Mutations in a minibinder against a phage tail protein

The target was a phage tail protein with the sequence: MAKSLKELALAKMSGFRHKIITVPEWDGVKVVLREPSGEGWLRWQEIAKSGADEEGEVSVSEKAHRNLCADVVLFIDVLCDTNKQPVFSVDEEDQVREIYGPVHSRLLKQALDLINSADEAREKSQPPA

The starting minibinder had the sequence: SLSEAEIGERYFQLAMRMLYFAFRYKNGGDEEDREQIKKYLRRIRDFEKENGVSEEDLPAELQYVIKKYRKELQ

All structures and effects on binding described here were computed, and stand as plausible estimates rather than measurements.

The first variant, p.Gln13Leu, was predicted to bind less strongly than the starting design, which remained the reference. Gln13, in the binder's first helix, had hydrogen-bonded to target Trp41 and the backbone of target Pro36. Leucine only grazed these residues, and binder Phe12 also lost its packing against Trp41. The site appeared to reward a polar amide over a hydrocarbon of similar size.

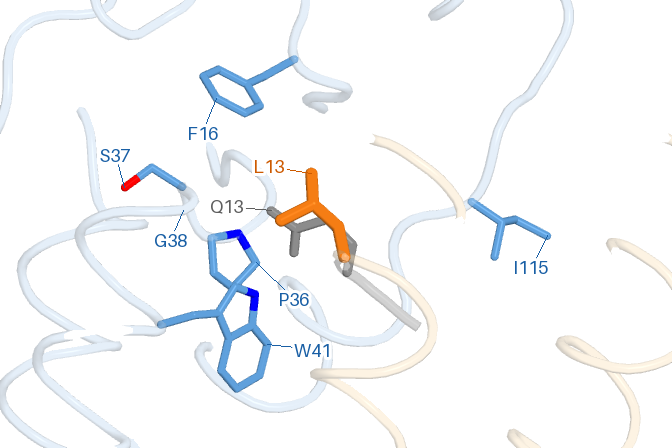
The p.Gln13Leu site, with the old side chain in gray, the new one in orange, and target residues including Pro36 and Trp41 in blue. Each close-up shows one of several predicted models, with close polar atoms joined by dashes; the text goes by what most predictions agree on, which may be fewer bonds.

The mutation p.Tyr40Trp, in the second helix, gave a predicted improvement on the reference. Tyrosine had hydrogen-bonded to target Asn116 and rested against it. Tryptophan gave up the bond but covered Ile115 as well as Asn116, suggesting that the broader ring was worth more than the hydroxyl. Elsewhere, binder Arg10 gained packing with target Ile115, and binder Asn27 a hydrogen bond to target Arg66. This variant became the reference.

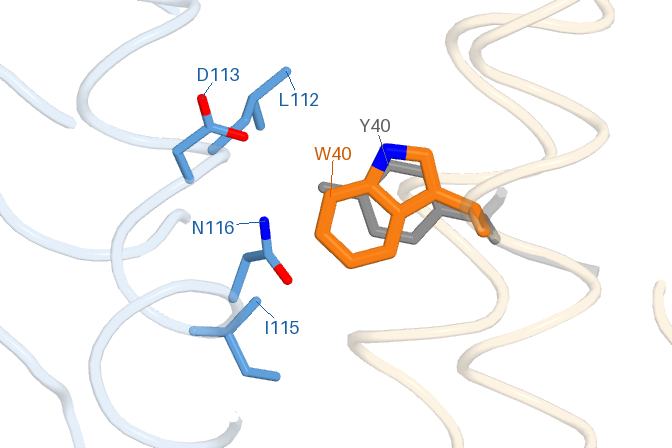
The p.Tyr40Trp site beside target Leu112, Asp113, Ile115 and Asn116.

With p.Met16Trp + p.Lys39Tyr + p.Glu61His, one mutation in each helix, the binder's hold was expected to loosen. Met16 had lain against target Trp41 and Trp44, and tryptophan extended this to Leu42 and Gln45. Tyr39 merely brushed target Asn116, where lysine had made no lasting contact. His61 kept the hydrogen bond to target Gln45 but lost glutamate's salt bridge to Lys49. The binder shifted on the target, and either added bulk or lost charge could have been responsible.

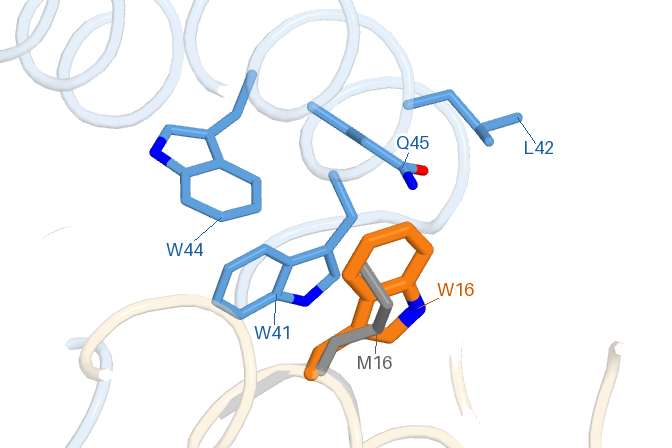
The p.Met16Trp site among target Trp41, Leu42, Trp44 and Gln45.

The p.Arg43Ile variant was predicted to bind about as strongly as the reference and was not retained. From the second helix, Arg43 had packed against and hydrogen-bonded to target Asn116, and formed a salt bridge with Glu120. Isoleucine made only glancing contact with target Ile115. The arginine's polar interactions seemed to bring little net benefit, as often happens where water competes for charged groups.

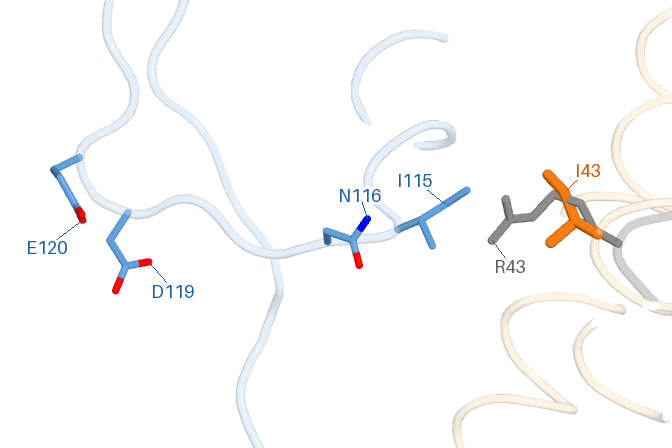
The p.Arg43Ile site with target Ile115, Asn116, Asp119 and Glu120.

For p.Arg43Leu, the computed result was essentially no change from the reference. Leucine replaced the contacts with target Asn116 and Glu120 with no stable ones of its own. Binder Arg10 gained a salt bridge to target Glu35 and binder Phe23 met target Lys49, which may have compensated. Arg43 again appeared dispensable, although it stayed in the reference.

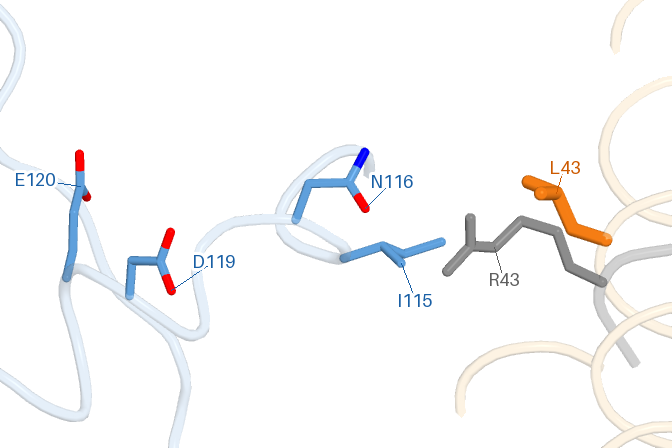
The p.Arg43Leu site with target Ile115, Asn116, Asp119 and Glu120.

When p.Tyr20His was present, the modelled hold loosened greatly. Tyr20 had projected from the first helix among target Trp41, Trp44, Asp71, Leu74 and Leu112, hydrogen-bonding to Asp71. Histidine preserved that bond but no longer packed against Asp71 or Leu74, and the salt bridge from binder Arg43 to target Glu120 also lapsed. A hydrogen bond alone was apparently insufficient: the smaller, more polar ring probably filled this largely hydrophobic pocket too poorly.

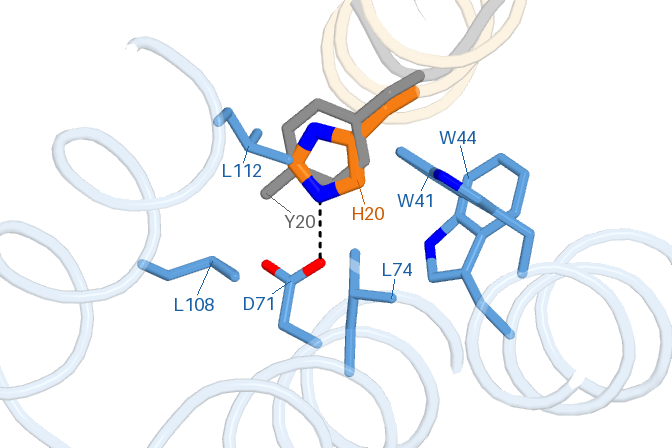
The p.Tyr20His site among target Trp41, Trp44, Asp71, Leu74 and Leu112.

The p.Arg10Val + p.Leu14Phe + p.Asn27Trp variant was predicted to bind less strongly than the reference. In the first helix, valine removed a positive charge near target Arg17, but positions 10 and 14 both lost their packing against target Ile115. Trp27 exchanged asparagine's hydrogen bonds to target Arg66 and Asn67 for contact with Lys63, and the binder moved. These losses plausibly outweighed any relief of repulsion, though no single mutation could be blamed.

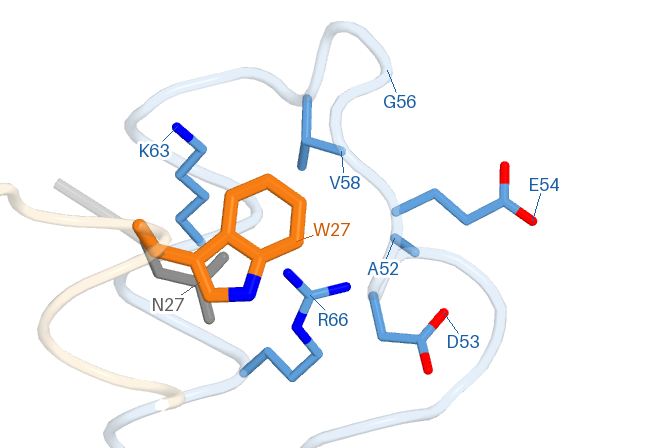
The p.Asn27Trp site near target Val58, Lys63 and Arg66.

The combination p.Tyr20Arg + p.Phe23Lys + p.Glu50Arg gave a large predicted regression. Tyr20 had occupied its pocket, and Phe23, a turn further along, had touched target Trp44, Ala48, Arg66 and Asn67. Glu50, in the second helix, had no steady partner. The variant could not be placed reliably, so its new contacts were unknown, but replacing aromatic rings with cations along a largely nonpolar surface was a likely cost.

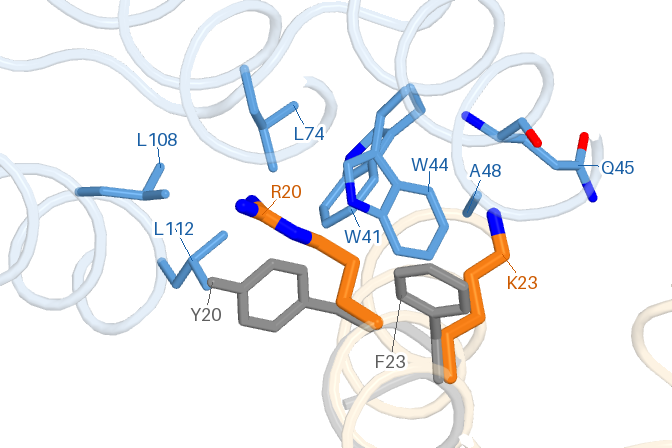
The p.Tyr20Arg + p.Phe23Lys sites, overlaid on the reference pose, with target Trp41, Trp44, Ala48 and Leu74.

With p.Arg10Leu + p.Tyr20Arg + p.Arg43Asn, the hold was expected to loosen greatly. The mutations removed side chains that had met target Ile115, the pocket around Leu74, and Asn116 and Glu120, respectively. No dependable bound arrangement emerged. Since position 43 had tolerated other residues and p.Tyr20His alone had been very costly, suspicion fell chiefly on Arg20, whose charge would be difficult to bury.

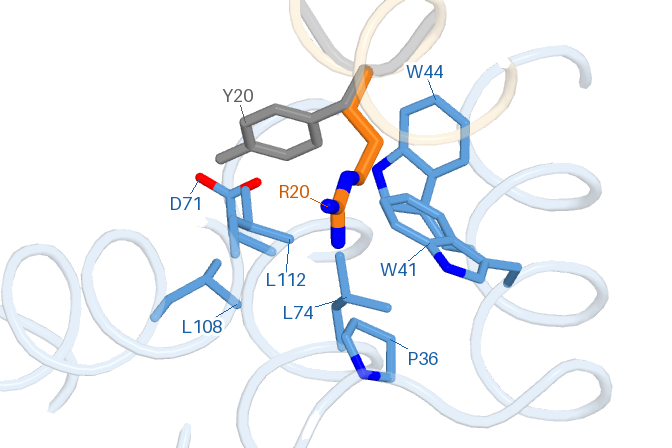
The p.Tyr20Arg site, overlaid on the reference pose, with target Trp41, Trp44, Asp71 and Leu74.

The p.Met16Val + p.Tyr20Val + p.Trp40His variant was predicted to bind far less strongly than the reference. Met16 and Tyr20 had together covered target Trp41 and Trp44, while Trp40 had covered target Ile115 and Asn116. Every replacement was smaller, and valine also suits helices relatively poorly. A broad loss of packing was plausible, but the binder's position was too uncertain to confirm it.

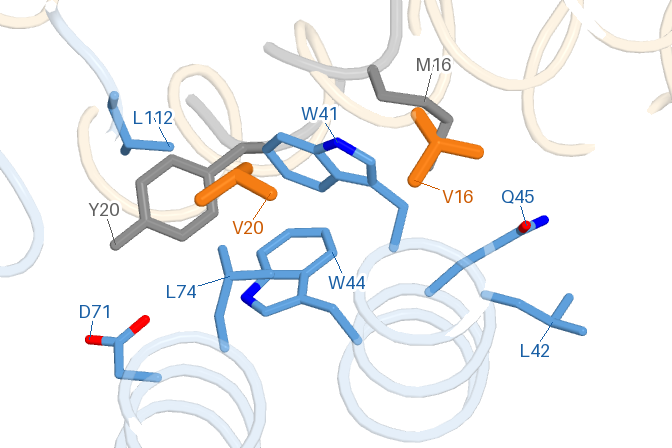
The p.Met16Val + p.Tyr20Val sites with target Trp41, Trp44, Asp71 and Leu112.

For p.Arg10Gln + p.Phe23Ser + p.Glu61Asp, the computed result was a step back from the reference. Gln10 lost arginine's packing with target Ile115, and Ser23 kept only target Trp44 among phenylalanine's partners. Asp61 preserved the negative charge but, being shorter than glutamate, scarcely reached target Gln45 and made no salt bridge to Lys49. The separate costs of these changes could not be distinguished.

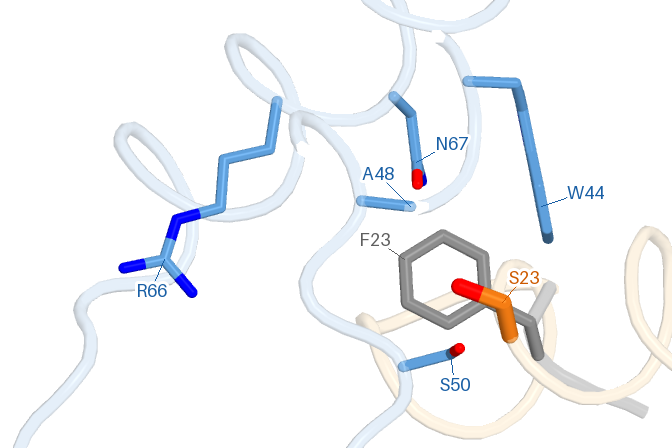
The p.Phe23Ser site with target Trp44, Ala48, Arg66 and Asn67.

With p.Phe23Gln alone, the predicted hold stayed about the same, and the reference was kept. Glutamine still lay against target Trp44 but relinquished Ala48, Arg66 and Asn67, while binder Arg43 gained a salt bridge to target Asp113. An aromatic ring thus seemed unnecessary here. The preceding variant might have suffered from serine's small size or from its accompanying mutations.

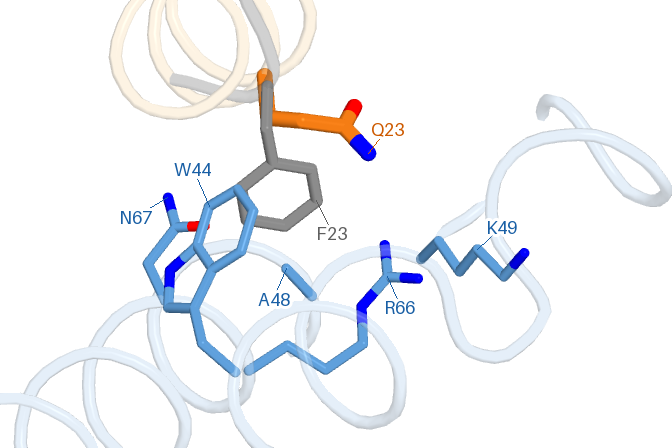
The p.Phe23Gln site with target Trp44, Ala48, Lys49, Arg66 and Asn67.

The p.Gln13Arg + p.Met16Trp + p.Leu19His variant was predicted to bind much less strongly than the reference. Along the first helix, Arg13 traded the hydrogen bonds to target Pro36 and Trp41 for a salt bridge to Glu35. Trp16 added target Gln45 to methionine's partners, and His19 set a more polar group against target Trp44 in place of leucine. The result echoed earlier setbacks involving positions 13 and 16, without isolating either.

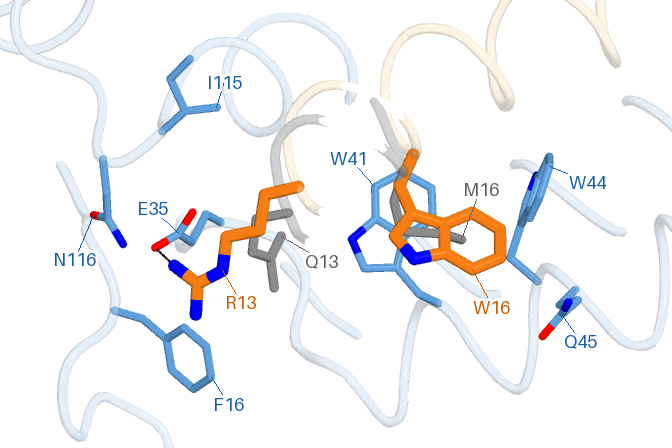
The p.Gln13Arg + p.Met16Trp sites with target Glu35, Trp41, Trp44 and Gln45.

The combination p.Glu9Ser + p.Arg10Val + p.Arg43Phe produced a large computed regression. Glu9, in the first helix, had made no persistent contact, whereas Arg10 had touched target Ile115 and Arg43 had engaged target Asn116 and Glu120. No trustworthy placement was found for the variant. The old contacts did not explain so severe a decline, particularly given the earlier tolerance at position 43.

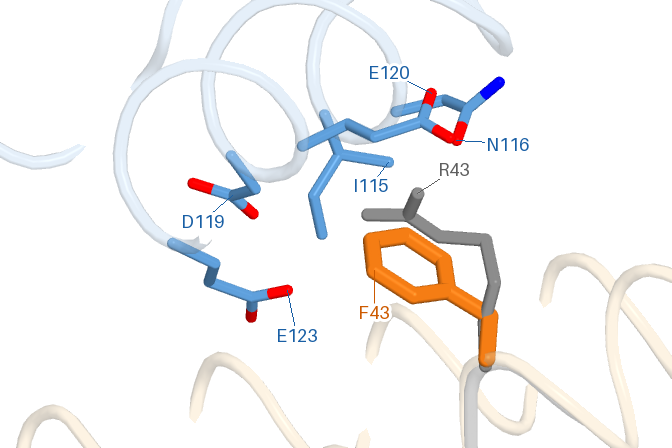
The p.Arg43Phe site, overlaid on the reference pose, with target Ile115, Asn116 and Glu120.

When p.Arg17Val + p.Lys26Ala + p.Arg43Ile was present, the modelled hold tightened. Binder Arg17, in the first helix, had formed a salt bridge with target Glu35 and a hydrogen bond to the Leu112 backbone. Valine surrendered these, kept the packing against target Leu112 and Ile115, and added Trp41, apparently suiting that nonpolar patch. Further along the helix, position 26 exchanged a faint contact with target Glu55 for one with Lys63. Ile43 rested against target Asn116 without arginine's polar bonds, and binder Glu9 gained hydrogen bonds to target Ser14. As p.Arg43Ile alone had been neutral, Val17 was an attractive but unproven explanation. All three mutations entered the new reference.

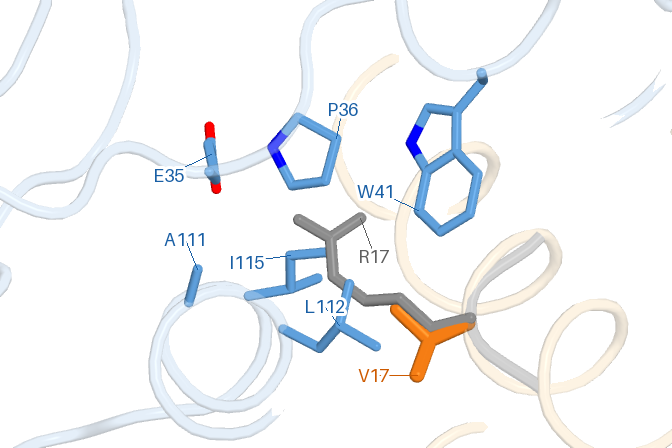
The p.Arg17Val site among target Glu35, Trp41, Leu112 and Ile115.

The p.Met16Tyr variant was predicted to bind less strongly than this new reference. Methionine had fitted against target Leu5, Trp41 and Trp44. Tyrosine kept the tryptophans and hydrogen-bonded to Gln45 but lost Leu5, while binder Glu9 lost packing with target Met13 and its bonds to Ser14. A flexible chain probably fitted here better than a rigid ring, consistent with the variants containing Trp16.

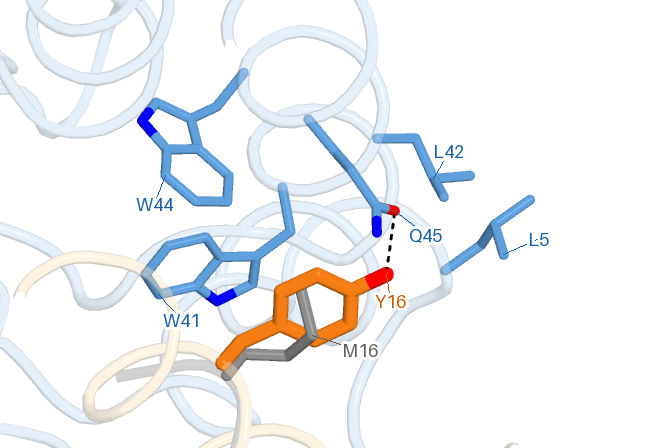
The p.Met16Tyr site among target Leu5, Trp41, Trp44 and Gln45.

For p.Gln36Glu, the prediction was no appreciable change from the reference. Neither glutamine nor glutamate at this second-helix position made sustained contact with the target, so the added charge presumably had little to act on. Binder Gln13 gained packing against target Met13 without evident benefit, and the mutation was not retained.

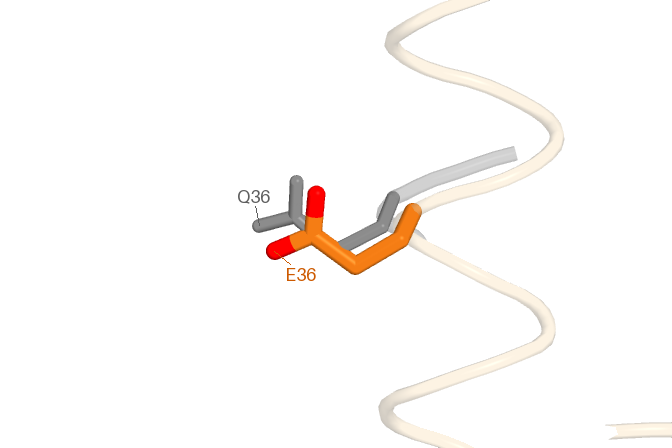
The p.Gln36Glu site, with no target residue near enough to be drawn.

The best design overall carried p.Arg17Val + p.Lys26Ala + p.Tyr40Trp + p.Arg43Ile and was predicted to bind far better than the starting design. Its sequence was: SLSEAEIGERYFQLAMVMLYFAFRYANGGDEEDREQIKKWLRIIRDFEKENGVSEEDLPAELQYVIKKYRKELQ

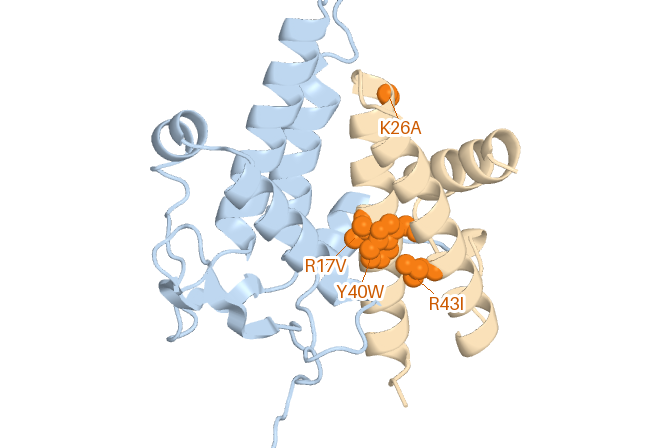
The final complex, with the target in pale blue, the binder in pale orange, and side chains differing from the start as orange spheres.

Taken together, the predictions favored a first helix presenting a mostly nonpolar face to target Trp41, Trp44, Leu112 and Ile115. Its clearest requirement was Tyr20, which combined a pocket-filling ring with a hydrogen bond to target Asp71. Around it, they favored the amide of Gln13, the flexible chain of Met16 and, on the evidence of a combined variant, a compact hydrophobic residue at position 17. In the second helix, tryptophan was preferred to tyrosine at position 40, beside target Asn116. Binder Arg24 and Glu61 supplied salt bridges to target Asp71 and Lys49, respectively, though neither was tested alone.

The predictions tolerated glutamine at binder position 23, glutamate at 36, and isoleucine or leucine at 43. They argued against smaller or charged residues at position 20, aromatic bulk at 16, and loss of the hydrogen bonds at 13, even where a replacement offered new contacts.